Q: What is the target?

A: It is an enterochelin esterase N-terminal domain-containing protein from Enterobacteriaceae. The site centres on a loop where a proline sits beside a glutamate. All structures and outcomes here are predictions, with no experiments behind them.

Q: The binder is an antibody Fv, numbered sequentially along each chain. How does it meet that loop?

Target: MLNMQQHPSAIASLRNQLAAGHIANLTDFWREAESLNVPLVTPVEGAEDEREVTFLWRARHPLQGVYLRLNRVTDKEHVEKGMMSALPETDIWTLTLRLPASYCGSYSLLEIPRHYG

Starting binder: VH: EVQLVESGGGLIQPGGSLRLSCSASEFTFSKYWMTWVRQAPGKGLEWVSIITRIGQIFYADSVKGRFSISRDDSRNTLYLQMNSLRAEDTAVYYCARANWKYKGLSLIVASDIWGQGTMVTVSS VL: QSALTQPPSASGSPGQSVTISCTGTRSDILRKNYVSWYQQHPGKAPKLIISENSKRASGVPARFSGSKSGNRASLTVSGLQTEDEADYYCSSYILQPNELVFGTGTKVTVL

Computed backbone of the complex, before any changes:
């Protein structure tokens, strides 16, 4: 379930790890991420009625994609909106969306596996 | 000297396939991202695909599902398998070495070494 | 269609300055991302001249300078010389959805 409560200091810790350009210790990153309520919610500068919401997924094996089903936001007419992006050089997949601060809904994630013949 | 050399271009009919190769020399190939960038005659640069050091792959929408990038670090070679070719795929295809750097939540990617290009012509 | 727009041409006389703009088609593209610039002479491969908005690549003369403010990046060529006549492309990497983008290109003519 999505919680729109902001986590400014904990989010800063994860942002610092990403900003280092090398998430050399992904185990520490994920331990920290698990201690937070994922997704991560941050304010939008200049828009108090909106939030930036960052969803995270840990790839345990190579994936072709990860799709976010976000109730009343993503749908089959806008499939690209729910497609998450890999953070290059890591096992992290992310998607950042701008949502109303009043948003209330559920979400789920679908892995799209890689197939080799 | 640091060098990239593309090969495998040529004339092919629509619907056909070609495989491009890019041979790298005089740098540690496995430490870099590699990219394909194409340029249709008289047109601008268009990114095609990129492959990271650890094998993550991204494609331009125009080639998804038809093109496949790969790398063989033991042979210092980058590949582009091009299937279901169309006339609009006609271009010079460049292989390029890319550096990457995270700065904050942004990723800086810059292609500092380029090959000479190989021409692909898709025509009846 | 590219997410980065440049004027199709620019010109100047030798010794003058030319400035080329690069603008994101969405208002936050370059506000959130860094810009590289490439020079391409006719029949030649592109050459990196600027990365990280303003960092000159090795061997690039100091008359090339780059800057970024908001959703607009600029490449300035001061002390324009005849060999600066070329096509120039801005470029940026966008993490969501992981794509490398090139601008529409600008042909610089030295009069």
């Amino acid at each position: 379930m999505l919680n729109m409560q902001q986590h400014p200091s904990a989010i800063a810790s994860l942002r610092n790890q990403l900003a280092a350009g090398h998430i050399a210790n992904l185990t520490d990153f994920w331990r920290e991420a698990e201690s937070l309520n994922v997704p991560l919610v941050t304010p939008v500068e200049g828009a108090e009625d909106e939030r930036e919401v960052t969803f995270l997924w840990r790839a345990r094996h190579p994936l072709q994609g990860v799709y976010l089903r976000l109730n009343r936001v993503t749908d089959k007419e806008h499939v690209e909106k729910g497609m998450m992006s890999a953070l290059p050089e890591t096992d992290i997949w992310t998607l950042t969306l701008r949502l109303p601060a009043s948003y209330c809904g559920s979400y789920s994630l679908l892995e799209i596996p890689r197939h080799y013949g | 000297e640091v060098q990239l050399v593309e090969s495998g271009g040529g004339l092919i009919q629509p619907g056909g396939s070609l495989r491009l190769s890019c041979s790298a020399s005089e740098f540690t190939f496995s430490k870099y991202w590699m990219t394909w960038v194409r340029q249709a005659p008289g047109k601008g640069l268009e990114w095609v695909s990129i492959i990271t050091r650890i094998g993550q792959i991204f494609y331009a929408d125009s080639v998804k599902g038809r093109f496949s990038i790969s790398r063989d670090d033991s042979r210092n070679t980058l590949y582009l398998q091009m299937n279901s070719l169309r006339a609009e795929d006609t271009a010079v295809y460049y292989c390029a070495r890319a550096n990457w750097k995270y700065k904050g939540l942004s990723l800086i990617v810059a292609s500092d070494i380029w090959g000479q290009g190989t021409m692909v012509t898709v025509s009846s | 269609q590219s997410a980065l727009t440049q004027p199709p041409s620019a010109s100047g006389s030798p010794g003058q300055s030319v400035t080329i703009s690069c603008t994101g088609t969405r208002s936050d593209i370059l506000r959130k991302n860094y810009v590289s610039w490439y020079q391409q002479h006719p029949g030649k491969a592109p050459k990196l001249i600027i990365s990280e908005n303003s960092k000159r690549a090795s061997g690039v003369p100091a008359r090339f300078s780059g800057s970024k403010s908001g959703n607009r990046a600029s490449l300035t060529v001061s002390g324009l010389q005849t060999e600066d006549e070329a096509d120039y492309y801005c470029s940026s990497y966008i993490l969501q959805p992981n794509e490398l983008v090139f601008g529409t290109g600008t042909k610089v003519t030295v009069l």

A: Heavy Trp33, Phe58 and Leu107 and light Leu95 surround target Pro88. Target Glu89 takes a hydrogen bond from heavy Trp33 and a salt bridge from heavy Arg53.

Q: Heavy Arg53 pairs with that glutamate, heavy Gly55 has no steady contact, and heavy Leu105 rests on target Leu18. What is the predicted effect of heavy Arg53Tyr, Gly55His and Leu105Tyr?

A: Strongly negative. No reliable pose emerges. Three new rings may crowd the interface, but their effects cannot be separated.

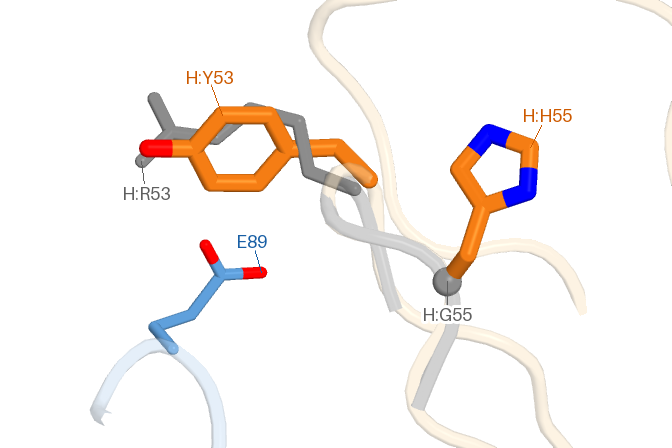
Heavy Arg53Tyr and Gly55His are overlaid on the earlier pose near target Glu89, with old side chains gray, new ones orange and target residues blue. Dashes in these pictures mark polar contacts in a single prediction; the text follows the consensus of the predictions, so the two can differ.

Q: Light Tyr93 grazes target Pro88. Does light Tyr93Gln with heavy Arg53Tyr give better affinity than the incumbent, our best design so far?

A: No, far poorer predicted affinity, again without a dependable pose. The shared tyrosine may fit badly beside target Glu89, though neither variant isolates it.

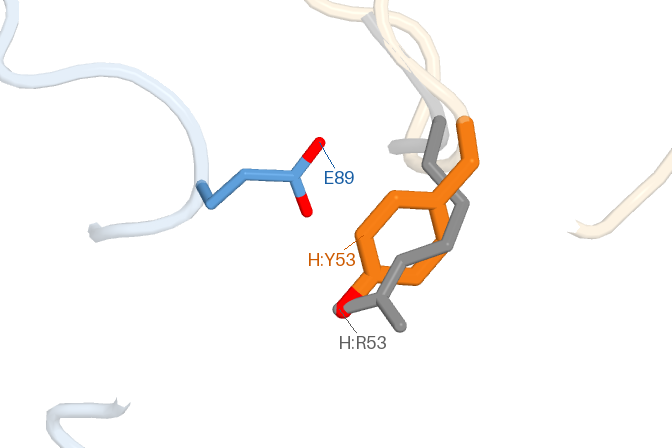
Heavy Arg53Tyr is overlaid on the earlier pose beside target Glu89.

Q: Heavy Thr52 brushes target Pro88 and Glu89, and heavy Gly104 brushes target Leu18 and Ala19. Is binding enhanced by heavy Thr52Gly, Arg53Lys and Gly104Tyr?

A: No, predicted binding is diminished. The tyrosine reaches target Arg15, but the lysine meets Glu89 without a salt bridge. The new glycine may also loosen its loop.

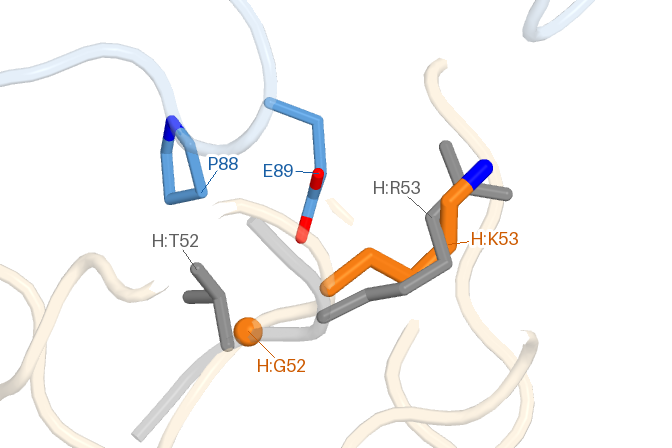
Heavy Arg53Lys and Thr52Gly appear with target Pro88 and Glu89.

Q: Heavy Leu105 and Leu107 lie against target Leu18 and Pro88, respectively. Should we expect improvement from heavy Leu105Phe and Leu107Ile?

A: No, expect no meaningful change. Phenylalanine contacts target Arg15 and isoleucine keeps Pro88, while light Leu95 loses a backbone hydrogen bond to target Ser85. Both replacements remain hydrophobic, which may explain the tolerance.

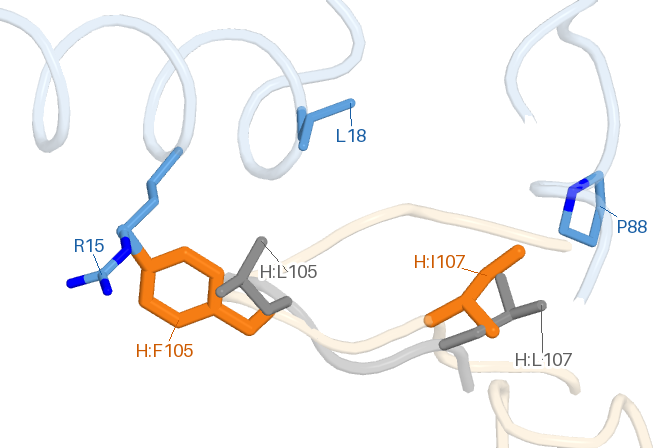
Heavy Leu105Phe and Leu107Ile appear with target Arg15, Leu18 and Pro88.

Q: Returning to the residues beside target Glu89 and Pro88, is heavy Arg53Lys with light Tyr93Arg tolerated?

A: Yes, with predicted affinity about unchanged, so the incumbent stays. The pose shifts and the salt bridge disappears, but heavy Thr52 and the heavy Ile54 backbone gain hydrogen bonds to target Glu89, perhaps compensating. The new arginine only skims the target.

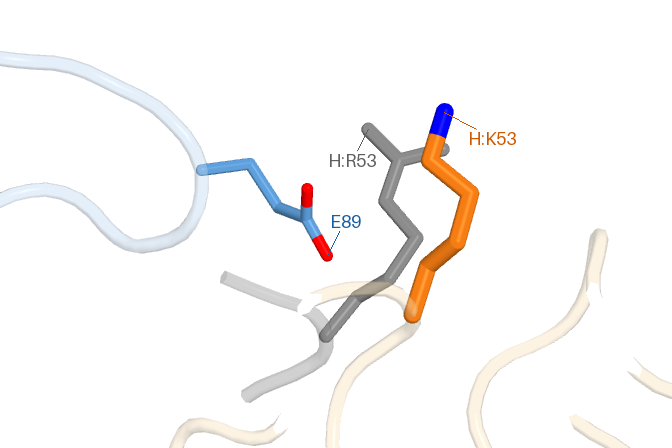
Heavy Arg53Lys is shown beside target Glu89.

Q: Neither heavy Ile57 nor light Arg31 has a steady target contact. Heavy Ile57Asp with light Arg31Ser: gain, loss, or wash?

A: A predicted gain, and both mutations carry forward. The aspartate forms a salt bridge with target Arg114, the serine makes no lasting contact, and heavy Leu105 leaves target Leu18. The added charge pair is the likeliest explanation, though it is not isolated.

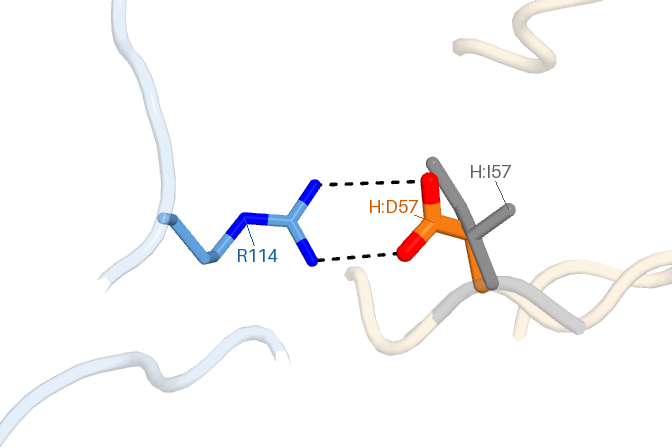
Heavy Ile57Asp is shown with target Arg114.

Q: Heavy Gln56 touches target Pro88 and hydrogen-bonds to the Glu89 and Thr90 backbone. Light Gln96 touches target Leu95 and bonds to the Thr96 backbone. What is the effect of heavy Gln56His with light Gln96Leu?

A: Positive in the prediction, making this the incumbent. Histidine lies against target Ala86, Pro88 and Glu89, keeping the Glu89 backbone bond. Leucine nestles among target Met1, Leu2, Ser85, Leu87 and Thr94, with a backbone bond to Met1. Covering that largely nonpolar patch plausibly helps, but either mutation could contribute.

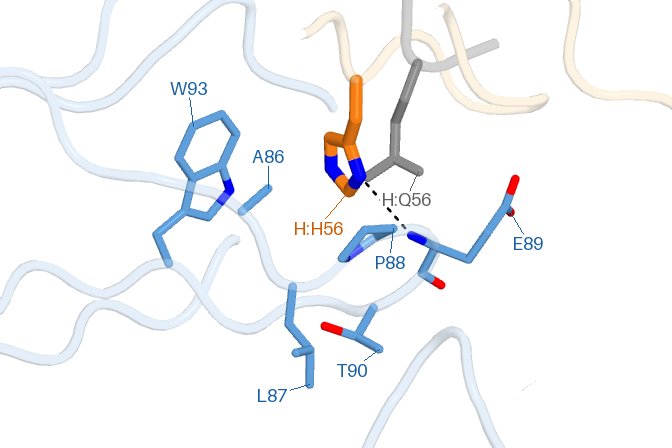
Heavy Gln56His appears with target Ala86 through Thr90 and Trp93.

Q: Heavy Gly104 grazes target Leu18, while heavy Asp112 has no steady partner on the target. Do heavy Gly104Asp and Asp112Glu give better affinity?

A: No, far poorer predicted affinity. Neither new side chain engages the target. Heavy Trp100 loses target Ile23, and light Leu96 loses target Met1 and Leu2. An indirect change in loop shape is possible, but the contacts leave the cause unclear.

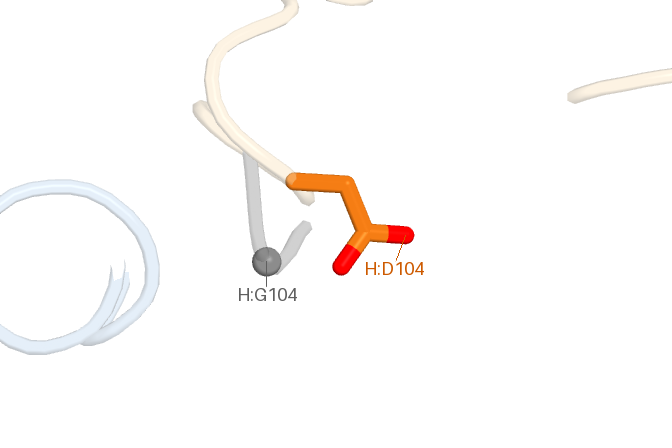
Heavy Gly104Asp is shown with no target residue near enough to draw.

Q: Light Leu95 sits on target Leu87 and Pro88, and heavy Arg53 still pairs with target Glu89. Is binding enhanced by heavy Arg53Thr with light Leu95Phe?

A: No, modelled binding is greatly diminished. Threonine hydrogen-bonds to target Glu89 and phenylalanine additionally reaches target Leu18 through Gly21. However, the pose shifts, and heavy His56 and Trp100 lose packing. The larger ring may gain its contacts by displacing the binder.

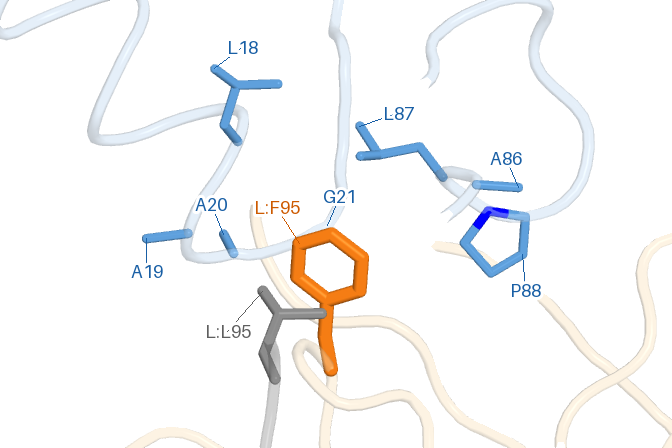
Light Leu95Phe appears with target Leu18 through Gly21 and Ala86 through Pro88.

Q: Heavy Ile54 and His56 both lean on target Glu89, and light Leu95 on target Leu87 and Pro88. Should heavy Ile54Thr and His56Tyr with light Leu95Thr improve the binder?

A: No, expect a steep decline. Both new heavy residues contact target Arg114 instead of Glu89, and light Thr95 scarcely reaches target Leu87. Thinner packing around the central loop is a plausible cause.

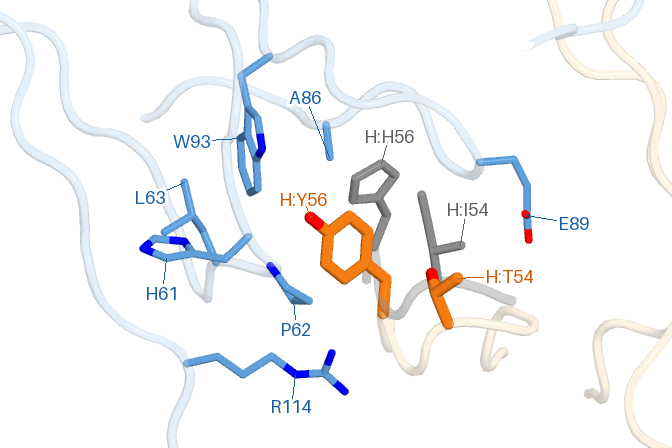
Heavy His56Tyr and Ile54Thr appear with target residues including Ala86, Glu89, Trp93 and Arg114.

Q: Heavy His56 and Leu107 flank target Pro88, and heavy Trp100 spans target Ile23 and Glu89. Are heavy His56Met, Trp100His and Leu107Arg tolerated?

A: No, much of the predicted affinity is lost, and the pose is uncertain. A charge beside the nonpolar proline may be costly, but three packing residues change together.

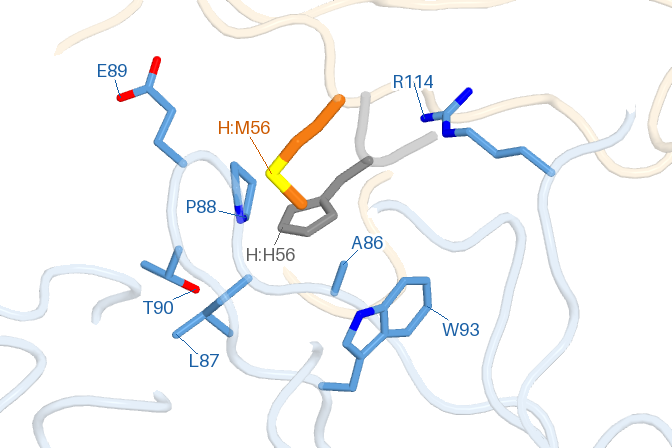
Heavy His56Met appears with target Ala86 through Thr90, Trp93 and Arg114.

Q: Heavy Trp33 covers target Pro88 and Glu89, and light Leu95 covers target Leu87 and Pro88. Heavy Trp33Lys with light Leu95Ile: gain, loss, or wash?

A: A large predicted loss, with no trustworthy pose. Lysine complements glutamate in charge, but probably cannot replace a broad ring that both packs and donates a hydrogen bond. The isoleucine may contribute too.

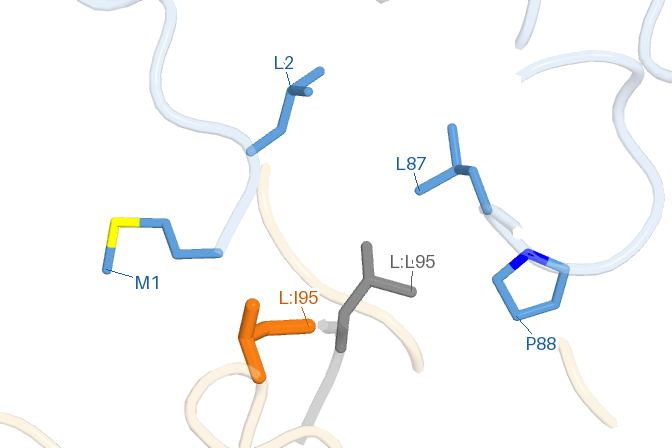
Light Leu95Ile is overlaid on the earlier pose near target Met1, Leu2, Leu87 and Pro88.

Q: Heavy Tyr102 touches target Leu18 and Ile23 and hydrogen-bonds to the backbone of Pro88, where heavy Leu107 also rests. What is the effect of heavy Tyr102Phe and Leu107Phe?

A: Strongly negative in the prediction, leaving the binder's placement unresolved. Removing the hydroxyl presumably breaks the backbone bond, while the extra ring may crowd the proline.

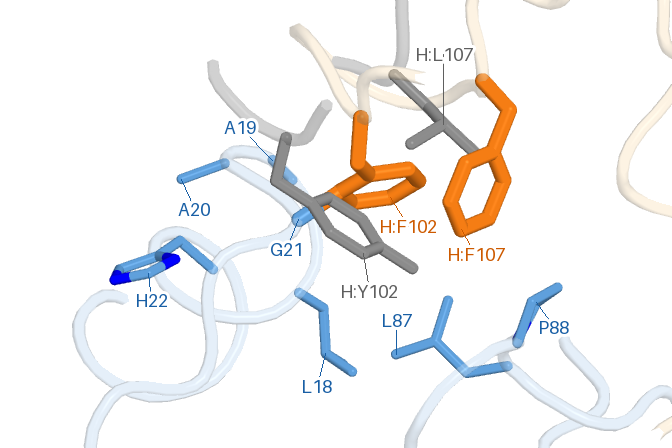
Heavy Tyr102Phe and Leu107Phe appear with target Leu18 through His22, Leu87 and Pro88.

Q: Heavy Leu105 now lies on target Leu14 and Arg15, and heavy Trp33 still holds the central loop. Do heavy Trp33Asn and Leu105Tyr give better affinity?

A: No, far poorer computed affinity and no convincing pose. Losing the tryptophan ring is again a suspect, although heavy Leu105Tyr also appears in an earlier poor variant.

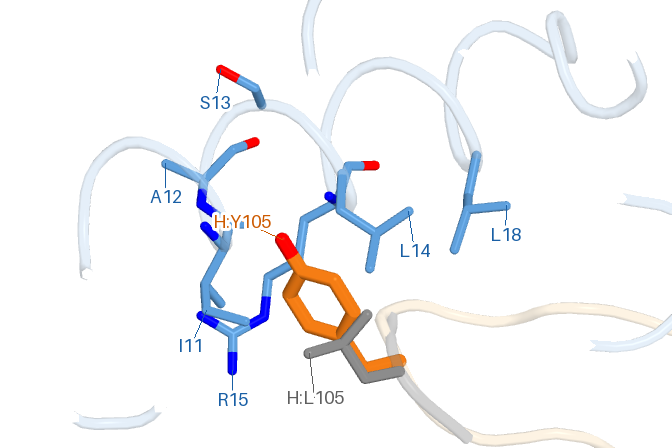
Heavy Leu105Tyr is overlaid on the earlier pose near target Ile11 through Arg15 and Leu18.

Q: Heavy Arg53 and Trp100 both contact target Glu89, the latter also reaching Ile23. Is binding enhanced by heavy Arg53Thr and Trp100Tyr?

A: No, predicted binding is essentially unaltered, and the incumbent stays. Threonine hydrogen-bonds to target Glu89, while tyrosine keeps Glu89 but loses Ile23. The salt bridge thus seems dispensable, which points toward light Leu95Phe as the trouble in the earlier Arg53Thr variant.

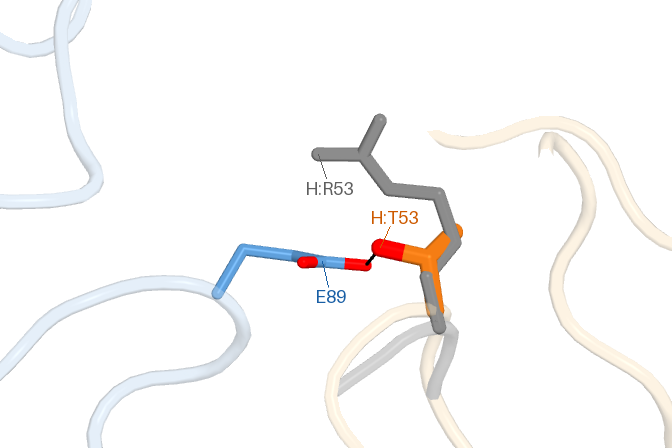
Heavy Arg53Thr is shown beside target Glu89.

Q: Heavy Gly55 bonds through its backbone to target Arg114, heavy Gly104 grazes target Leu18, and light Glu99 has no steady contact. Are heavy Gly55Met and Gly104Asp with light Glu99Arg tolerated?

A: Yes, and predicted affinity even improves, so all three carry forward. Methionine keeps the backbone bond and lies against target Arg114, plausibly adding useful packing. The aspartate brushes target Arg15, the arginine finds no steady partner, and light Lys32 gains target Met1. No mutation earns sole credit, but heavy Gly104Asp is evidently acceptable in this company.

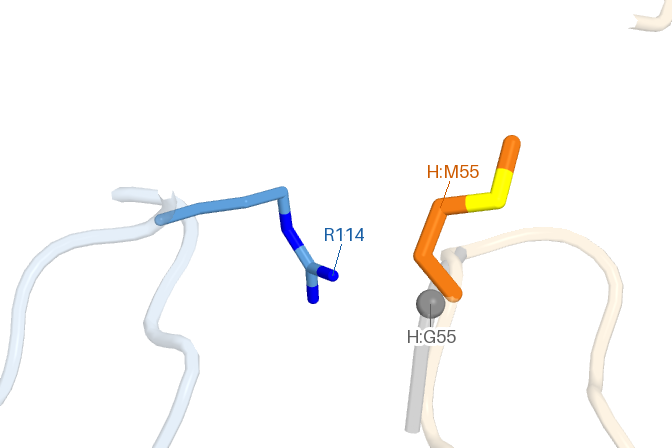
Heavy Gly55Met is shown with target Arg114.

Q: Heavy Tyr102 links target Leu18, Ile23 and Pro88, and heavy Leu105 covers target Ile11, Leu14 and Arg15. Should heavy Tyr102Asn and Leu105Ile improve the binder?

A: No, expect a decline. Asparagine contacts target His22 instead, and isoleucine only skims Ala19 and Ala20. Heavy Thr52 and His56 also lose packing on target Glu89. The replacements probably fit the helix and loop less well.

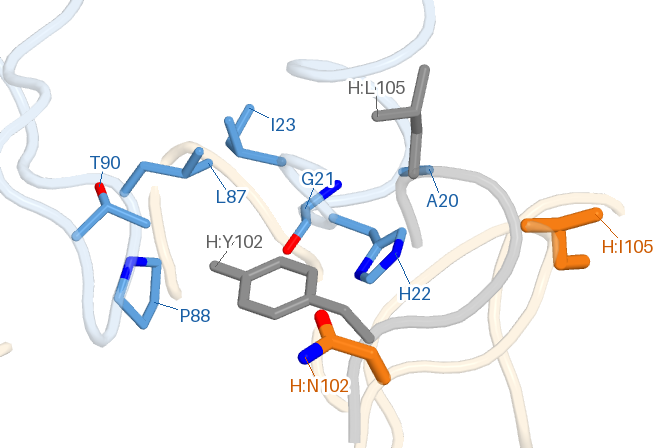
Heavy Tyr102Asn and Leu105Ile appear with target Ala20 through Ile23, Leu87, Pro88 and Thr90.

Q: Which design is best overall?

A: The incumbent, with heavy Gly55Met, Gln56His, Ile57Asp and Gly104Asp, and light Arg31Ser, Gln96Leu and Glu99Arg. Its interface is confidently modelled, and it is predicted to be far better than the start.

Final binder: VH: EVQLVESGGGLIQPGGSLRLSCSASEFTFSKYWMTWVRQAPGKGLEWVSIITRIMHDFYADSVKGRFSISRDDSRNTLYLQMNSLRAEDTAVYYCARANWKYKDLSLIVASDIWGQGTMVTVSS VL: QSALTQPPSASGSPGQSVTISCTGTRSDILSKNYVSWYQQHPGKAPKLIISENSKRASGVPARFSGSKSGNRASLTVSGLQTEDEADYYCSSYILLPNRLVFGTGTKVTVL

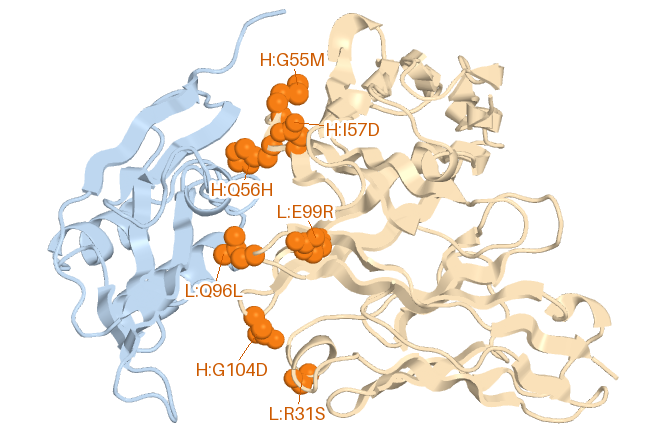
The final complex shows the target in pale blue, the binder in pale orange and the changed side chains as orange spheres.

Q: What does this target want from a binder?

A: The predictions favor enclosing target Pro88 and Glu89 with close packing and hydrogen bonds. That means rings with donors at heavy Trp33, His56 and Tyr102, an aromatic at heavy 100, and aliphatic side chains at heavy 107 and light 95. Heavy 53 appears to accept arginine, lysine or threonine, depending on the accompanying mutations.

Around that core, they favor leucine at light 96 against target Met1, Leu2 and Leu87, a hydrophobic residue at heavy 105 against the helix, and methionine at heavy 55 against target Arg114. Aspartate at heavy 57 suits that arginine too, although its salt bridge is not among the final contacts.

They disfavor variants that remove heavy Trp33 or Tyr102, put tyrosine at heavy 53, put arginine or phenylalanine at heavy 107, or replace light Leu95. These preferences are inferred from combined mutations, but they suggest that new contacts at the edge help when the hold on the central loop survives.